# Designing a minibinder for the exodeoxyribonuclease 7 small subunit

How can a small protein cover a long, oily strip of helical surface while accommodating the acidic and basic side chains along its edges? That is the problem posed by this site on the bacterial exodeoxyribonuclease 7 small subunit. All structures and binding effects described here come from computer prediction, not from experiment.

Target sequence: MKIEEDLKKLEEITTRLEKDDLPLDEAISLFEEGLSLAASVKKGLEEARLRIEKAVEETKGTFSLEPFDLS

Starting binder, 77 residues: SKEELSKALARVLRVLLSLFVAFIRKMPKSVRKAVKELMKEDYDEFMDEFGDELGDHRDEVEERYEKAMEIMDELIQ

This is the structural model for those sequences.
Amino acid sequence: MKIEEDLKKLEEITTRLEKDDLPLDEAISLFEEGLSLAASVKKGLEEARLRIEKAVEETKGTFSLEPFDLS
Amino acid sequence: SKEELSKALARVLRVLLSLFVAFIRKMPKSVRKAVKELMKEDYDEFMDEFGDELGDHRDEVEERYEKAMEIMDELIQ
């Protein structure tokens, strides 16, 4: 699963962006990289949410039983 | 699981808000309003997509967002 790796990188980028005396060009580059990682995490979470939704949808036609496992 | 999804959503939102606040502090005042609007757009989109999935974390995230907006308003003027 790629989400945890991208979240760790995003946290590292945020910490680097907080450093003093960071040149403007480097701050912009870090921010762009951060936004790219956030987009990747969002996409991964959309896929996870869809898998959970499909599991719930498949159970509602027979009886009220919800899965509690990771997707 | 549903709880793990909620925790991950809250975590990414908190980090994303921190990223925007760290970024706006580095930007010239002339562009700070644009940075604030970009954060608002990203936050609104995220909440439209995933807000119902936050569960018990929703109030914390909304409070965090309001604090981030206050910081940005101070940095803009």

Each mutant is made from, and compared with, the current lead, which is initially the starting binder. Mutations are always in the binder, and target residues are identified as such.

## Leu19→Glu/Leu38→Asp

What happens when a leucine in each of the binder's first two helices becomes acidic?

Result: The mutant comes out far behind in the prediction. Both leucines originally lie against target Phe31, with Leu19 also covering target Gly34. The mutant cannot be placed reliably, so its contacts are unknown, but burying charges beside an aromatic ring is probably costly.

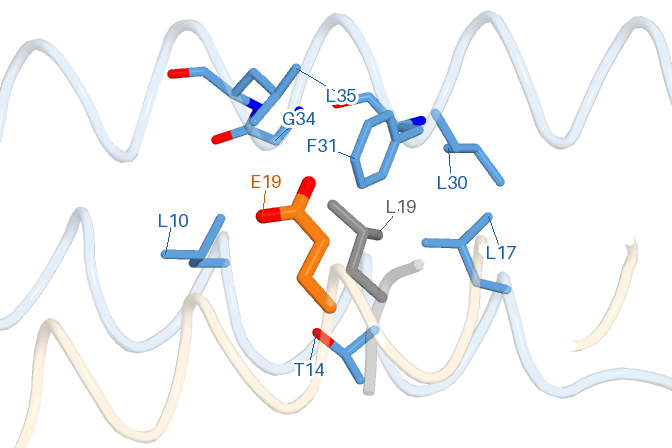
Leu19→Glu near target Phe31 and Gly34, with the old side chain gray, the new one orange and target residues blue. Dashes in these pictures mark polar contacts in a single prediction; the text follows the consensus of the predictions, so the two can differ.

## Leu19→Gln/Glu45→Asp

How does a neutral amide at 19 fare alongside a shorter acid at 45?

Result: The pair is predicted to impair binding severely. Gln19 leaves target Phe31 and Gly34 to hydrogen-bond with target Thr14 and the target Leu10 backbone. Asp45 loses the salt bridge to target Lys42, while binder Phe23 and Lys26 slip off target Leu17. The new hydrogen bonds apparently cannot repay these losses.

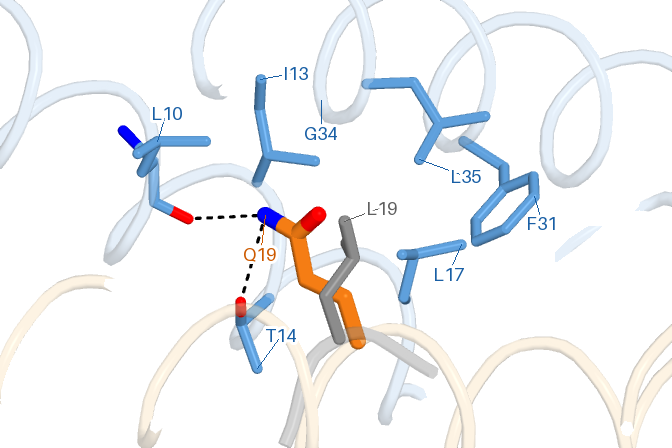
Leu19→Gln among target Leu10, Thr14, Leu17 and Phe31.

## Ala8→Glu/Lys26→Glu

What follows from adding two glutamates to the first helix?

Result: Predicted binding is impaired. Lys26 lies along target Leu17, Glu18 and Ala27 and hydrogen-bonds to the target Lys19 backbone, whereas Glu26 keeps only the alanine contact. Glu8 brings a like charge near target Glu4, and salt bridges to target Lys42 and Arg49 disappear elsewhere. Either mutation could be responsible.

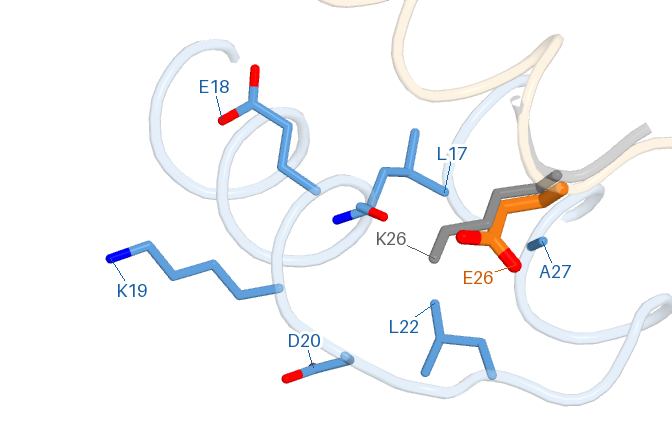
Lys26→Glu beside target Leu17, Glu18, Lys19 and Ala27.

## Lys26→Tyr/Met27→Phe

Do aromatic rings suit the end of the first helix and the adjoining loop?

Result: This mutant falls far behind in the prediction. Tyr26 trades the lysine's hydrogen bond for bonds to the backbone of target Leu17 and Asp20. Phe27 retains methionine's contact with target Leu24 but misses target Ile28, and binder Phe23 loses target Leu17. The rigid rings may fit less easily than flexible chains.

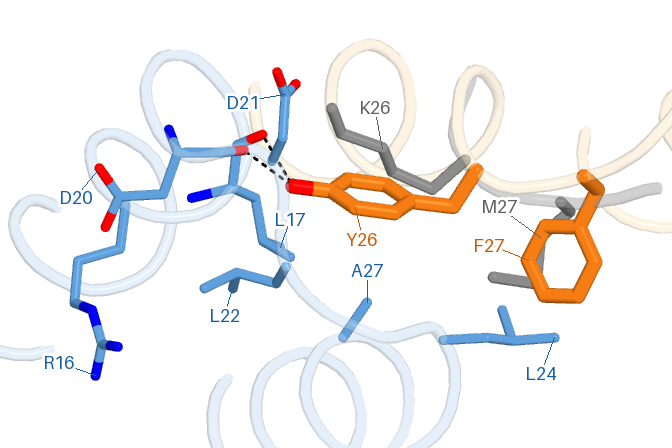
Lys26→Tyr/Met27→Phe near target Leu17, Asp20 and Leu24.

## Met27→Leu/Phe50→Ser

What is the effect of a branched loop residue and a small polar one in the second helix?

Result: The mutations are predicted to impair binding. Phe50 spans target Lys42, Leu45, Glu46 and Arg49, a patch that serine hardly reaches. Leu27 only grazes target Leu24 and gives up target Ile28. Reduced nonpolar coverage at both places is a likely cause.

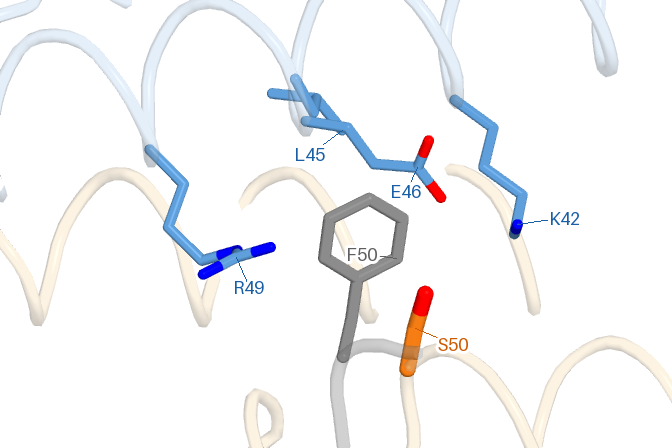
Phe50→Ser facing target Lys42, Leu45, Glu46 and Arg49.

## Leu9→Met/Lys26→Glu

How does glutamate at 26 behave when paired with methionine at 9?

Result: The prediction puts this mutant behind. Met9 preserves leucine's contact with target Leu45, while Glu26 again keeps only target Ala27. That points to position 26, plausibly because glutamate cannot donate lysine's hydrogen bond and sits near target Glu18 and Asp20, though the mutation is not tested alone.

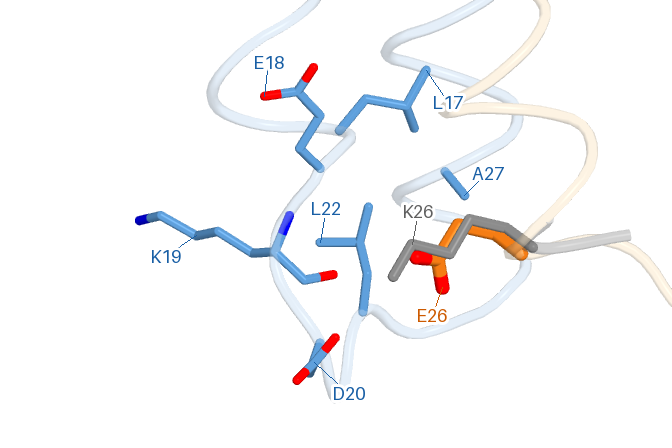
Lys26→Glu with target Glu18, Lys19, Asp20 and Ala27.

## Leu19→Ile/Leu38→Ile

Does it matter where these two side chains branch?

Result: The isomer swap is predicted to impair binding. Ile19 still meets target Phe31 but shifts from target Gly34 toward target Thr14 and Leu17. Ile38 loses its hold on target Phe31, and binder Phe23 and Lys26 lose target Leu17. Since the side chains remain oily, shape seems to matter too.

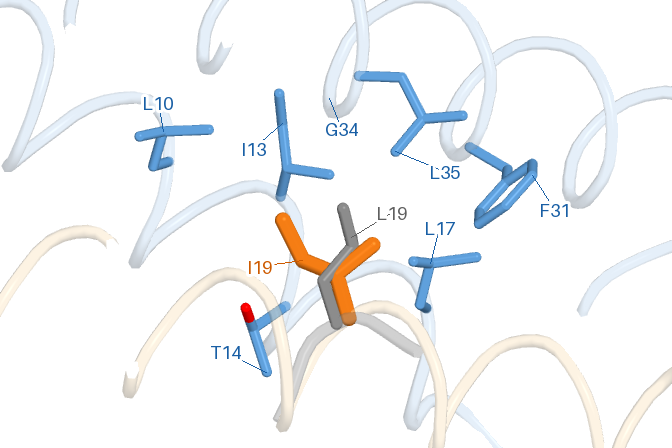
Leu19→Ile among target Thr14, Leu17, Phe31 and Gly34.

## Arg11→Lys/Met27→Phe

What comes of exchanging one base for another while placing a ring in the loop?

Result: Binding is predicted to be greatly impaired. Arg11 forms salt bridges with target Glu4 and Glu11, but lysine reaches only the latter. Phe27 keeps target Leu24 and Ile28 this time, although binder Phe23 loses that isoleucine. Arginine's broader charged group may matter, but Phe27 also appears in an earlier large setback.

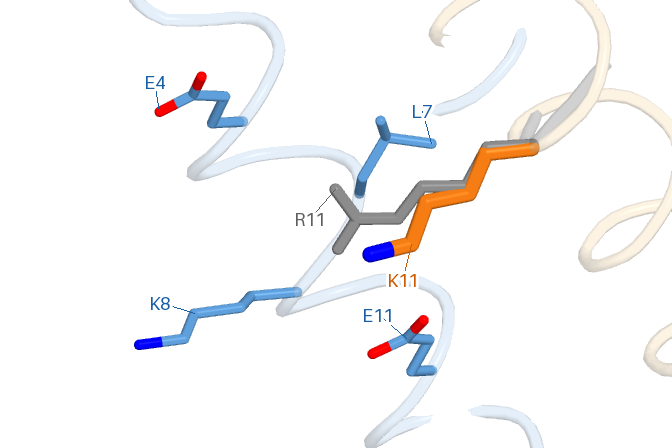
Arg11→Lys beside target Glu4, Leu7 and Glu11.

## Ser1→Gln/Phe23→Met

How do a longer first residue and a flexible chain at 23 compare with the current lead?

Result: They come out behind in the prediction. Residue 1 only brushes target Ile52 in either form. Met23 meets target Leu17, Ala27, Ile28 and Phe31, just as phenylalanine does. Binder Leu5 loses target Leu45, but the contacts offer little explanation otherwise.

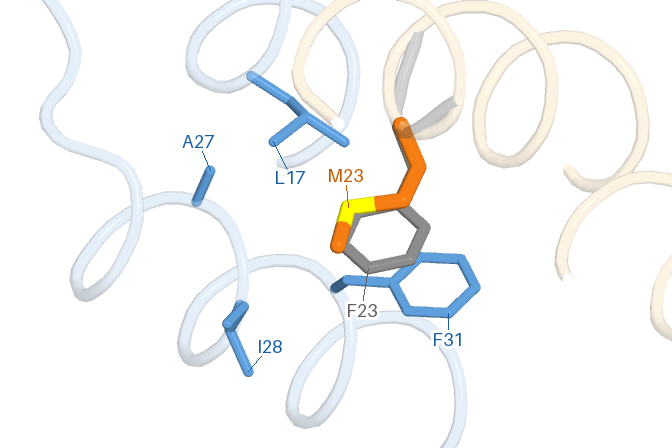
Phe23→Met among target Leu17, Ala27, Ile28 and Phe31.

## Phe23→Asp/Phe50→Leu

What if one phenylalanine becomes acidic and another aliphatic?

Result: A large impairment of binding is predicted, and no dependable arrangement of the complex emerges. Aspartate probably suits the oily cluster around target Ile28 and Phe31 poorly. Removing the Phe50 ring from target Leu45 and its neighbours may add to the cost.

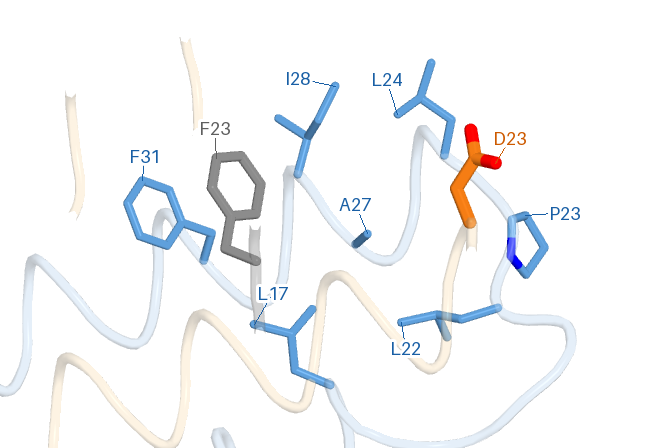
Phe23→Asp, laid onto the earlier design's pose, near target Leu17, Ile28 and Phe31.

## Lys2→Arg/Glu53→Asp

What do two charge-preserving mutations do at one end of the interface?

Result: They are predicted to improve binding, and this mutant becomes the current lead. Arg2 rests against target Ile52, which lysine scarcely reaches. Binder Glu53 lies against target Arg49 but near the target's own Glu53, whereas the shorter Asp53 forms a salt bridge with that arginine and avoids the like charge. Better packing and charge pairing may both contribute.

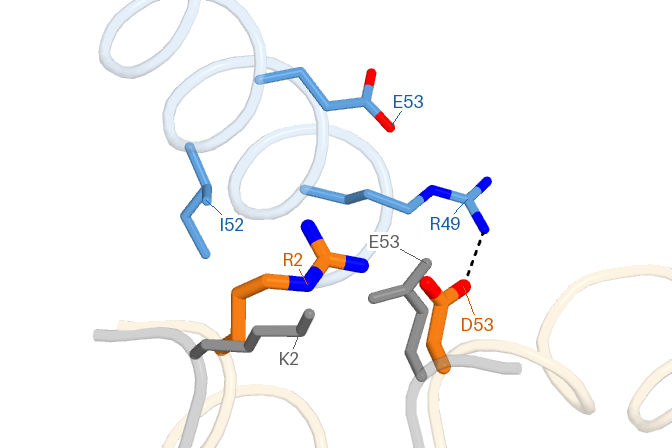
Lys2→Arg/Glu53→Asp beside target Arg49, Ile52 and Glu53.

## Ala8→Val/Leu38→Lys

With Arg2 and Asp53 carried forward, what do valine at 8 and lysine at 38 change?

Result: Predicted binding is essentially unchanged, so the current lead stays. Val8 touches target Leu45, as alanine now does. Lys38 leaves target Phe31 and only skims target Leu35, while binder Glu49 gains a salt bridge to target Lys42. Position 38 appears tolerant, unless gains elsewhere mask a loss.

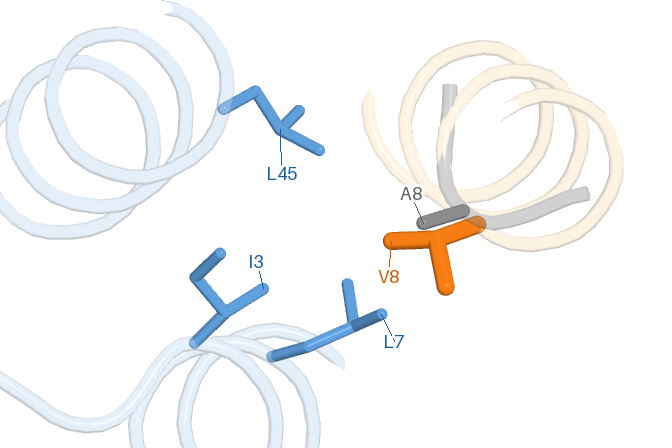
Ala8→Val near target Ile3, Leu7 and Leu45.

## Phe23→Arg/Leu38→Phe

How does the binder respond to a positive charge at 23 and a ring at 38?

Result: It comes out far behind in the prediction, with no trustworthy placement on the target. Both original residues contact target Phe31. Together with the aspartate mutant, this suggests that the cluster around position 23 disfavors either charge, although each mutant carries a second mutation.

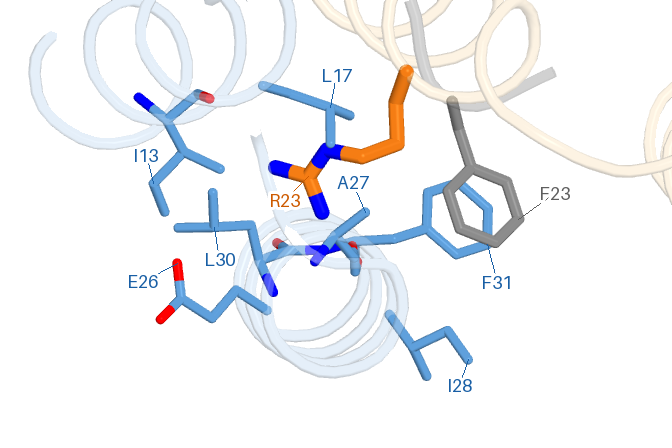
Phe23→Arg, laid onto the earlier design's pose, near target Leu17, Ala27 and Phe31.

## Val12→Phe/Val15→Thr

What happens when one valine in the first helix becomes aromatic and another polar?

Result: The mutant comes out ahead in the prediction, and both mutations join the current lead. Val12 touches target Leu7 and Val41, and Phe12 extends this to target Leu10, Ala38 and Leu45. Thr15 keeps valine's contacts with target Leu10 and Glu11. Fuller packing between the target helices is the likely gain, though threonine's share cannot be separated.

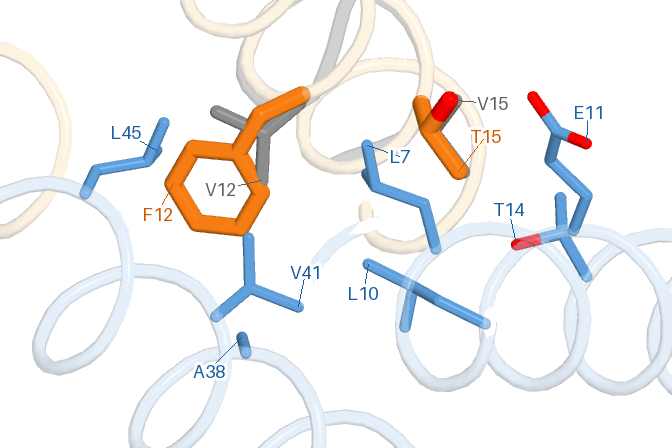
Val12→Phe/Val15→Thr against target Leu7, Leu10, Glu11, Ala38, Val41 and Leu45.

## Leu5→Glu/Glu49→Ile

What follows from making position 5 acidic and position 49 nonpolar?

Result: The exchange is predicted to impair binding sharply. Leu5 lies against target Arg49 and Ile52, while Glu5 merely grazes the isoleucine. Ile49 retains a backbone hydrogen bond to target Arg49 but forfeits glutamate's salt bridges with target Lys42 and Arg49. Binder Phe12 also loses target Leu45. Both new side chains seem mismatched to their surroundings.

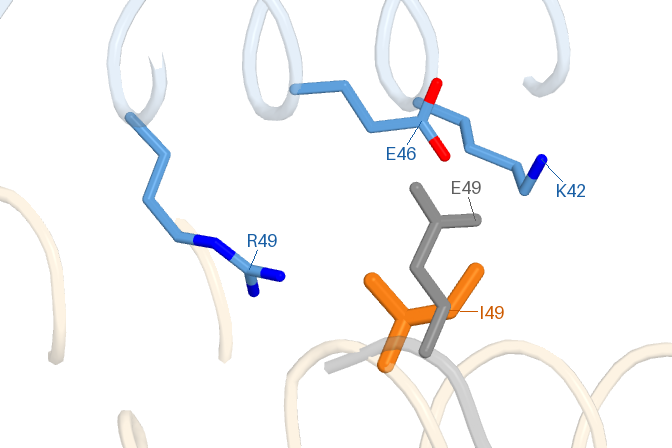
Glu49→Ile facing target Lys42, Glu46 and Arg49.

## Leu9→Phe/Glu49→Arg

How does reversing the charge at 49 play out alongside a ring at 9?

Result: This pair lands behind in the prediction. Phe9 keeps leucine's contact with target Leu45. Binder Arg49 pairs with target Glu46, replacing the bridges to target Lys42 and Arg49. Although binder Asp42 picks up target Lys42, Phe50 loses that lysine and target Leu45. The new pairings may not offset the disturbed packing.

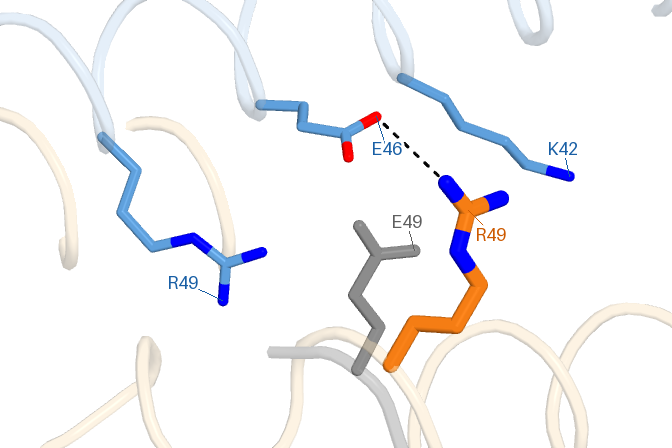
Glu49→Arg beside target Lys42, Glu46 and Arg49.

## Phe12→Leu/Phe20→Trp

What is the net effect of shrinking residue 12 and enlarging residue 20?

Result: The prediction is about level, and neither mutation is kept. Leu12 retains target Leu7, Ala38 and Val41 and exchanges target Leu10 and Leu45 for target Lys42. Trp20 keeps target Phe31 but loses target Leu35, and binder Phe23 and Leu38 also shed contacts. Binder Leu5 and Ala8 now cover target Leu45, and Leu16 reaches target Ala38, which may compensate.

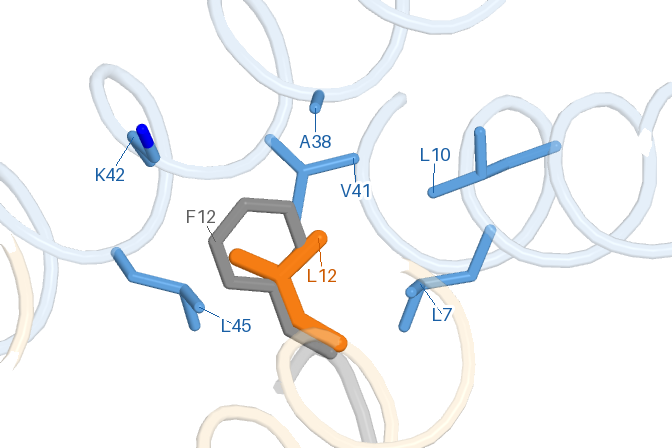
Phe12→Leu among target Leu7, Ala38, Val41 and Leu45.

## The final design

The best design carries Lys2→Arg/Val12→Phe/Val15→Thr/Glu53→Asp. It comes out far ahead of the starting binder in the prediction, with a confidently modelled interface.

Final sequence: SREELSKALARFLRTLLSLFVAFIRKMPKSVRKAVKELMKEDYDEFMDEFGDDLGDHRDEVEERYEKAMEIMDELIQ

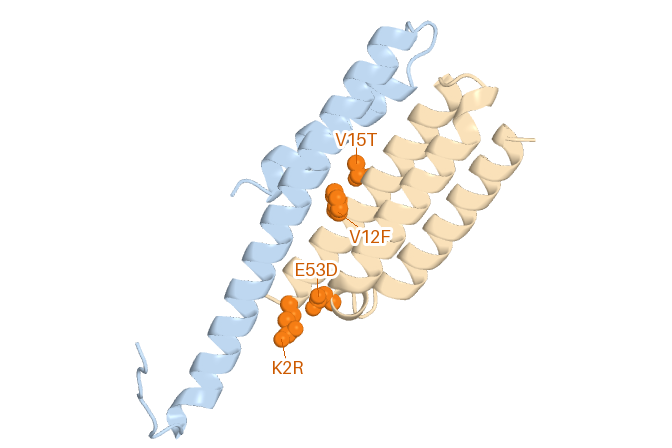
The final complex, with the target pale blue, the binder pale orange and side chains that differ from the start as orange spheres.

## What this target wants from a binder

Because the mutations come in pairs, preferences at single positions are inferences. The predictions favor a continuous nonpolar face: Leu19 and Phe23 around target Phe31, flexible Met27 against target Leu24 and Ile28, Leu5 against target Ile52, and Phe50 over target Leu45. Position 12 appears to want a large hydrophobic side chain, with phenylalanine favored in the company of Thr15, and leucine comparable when paired with Trp20.

Along the edges, the predictions favor charges of suitable sign and reach. Arg11 spans target Glu4 and Glu11, Lys26 reaches the target loop backbone, Glu49 pairs with target Lys42 and Arg49, and Asp53 joins the latter. Nearby, Arg2 adds packing against target Ile52.

The predictions argue against charged or polar residues at 5, 19 and 23, a small polar residue at 50, an acid at 26, a ring at 27 and removal of the acid at 49. Even conservative replacements at 11, 19 and 23 occur in mutants that fall behind, so side-chain shape deserves as much care as chemical class.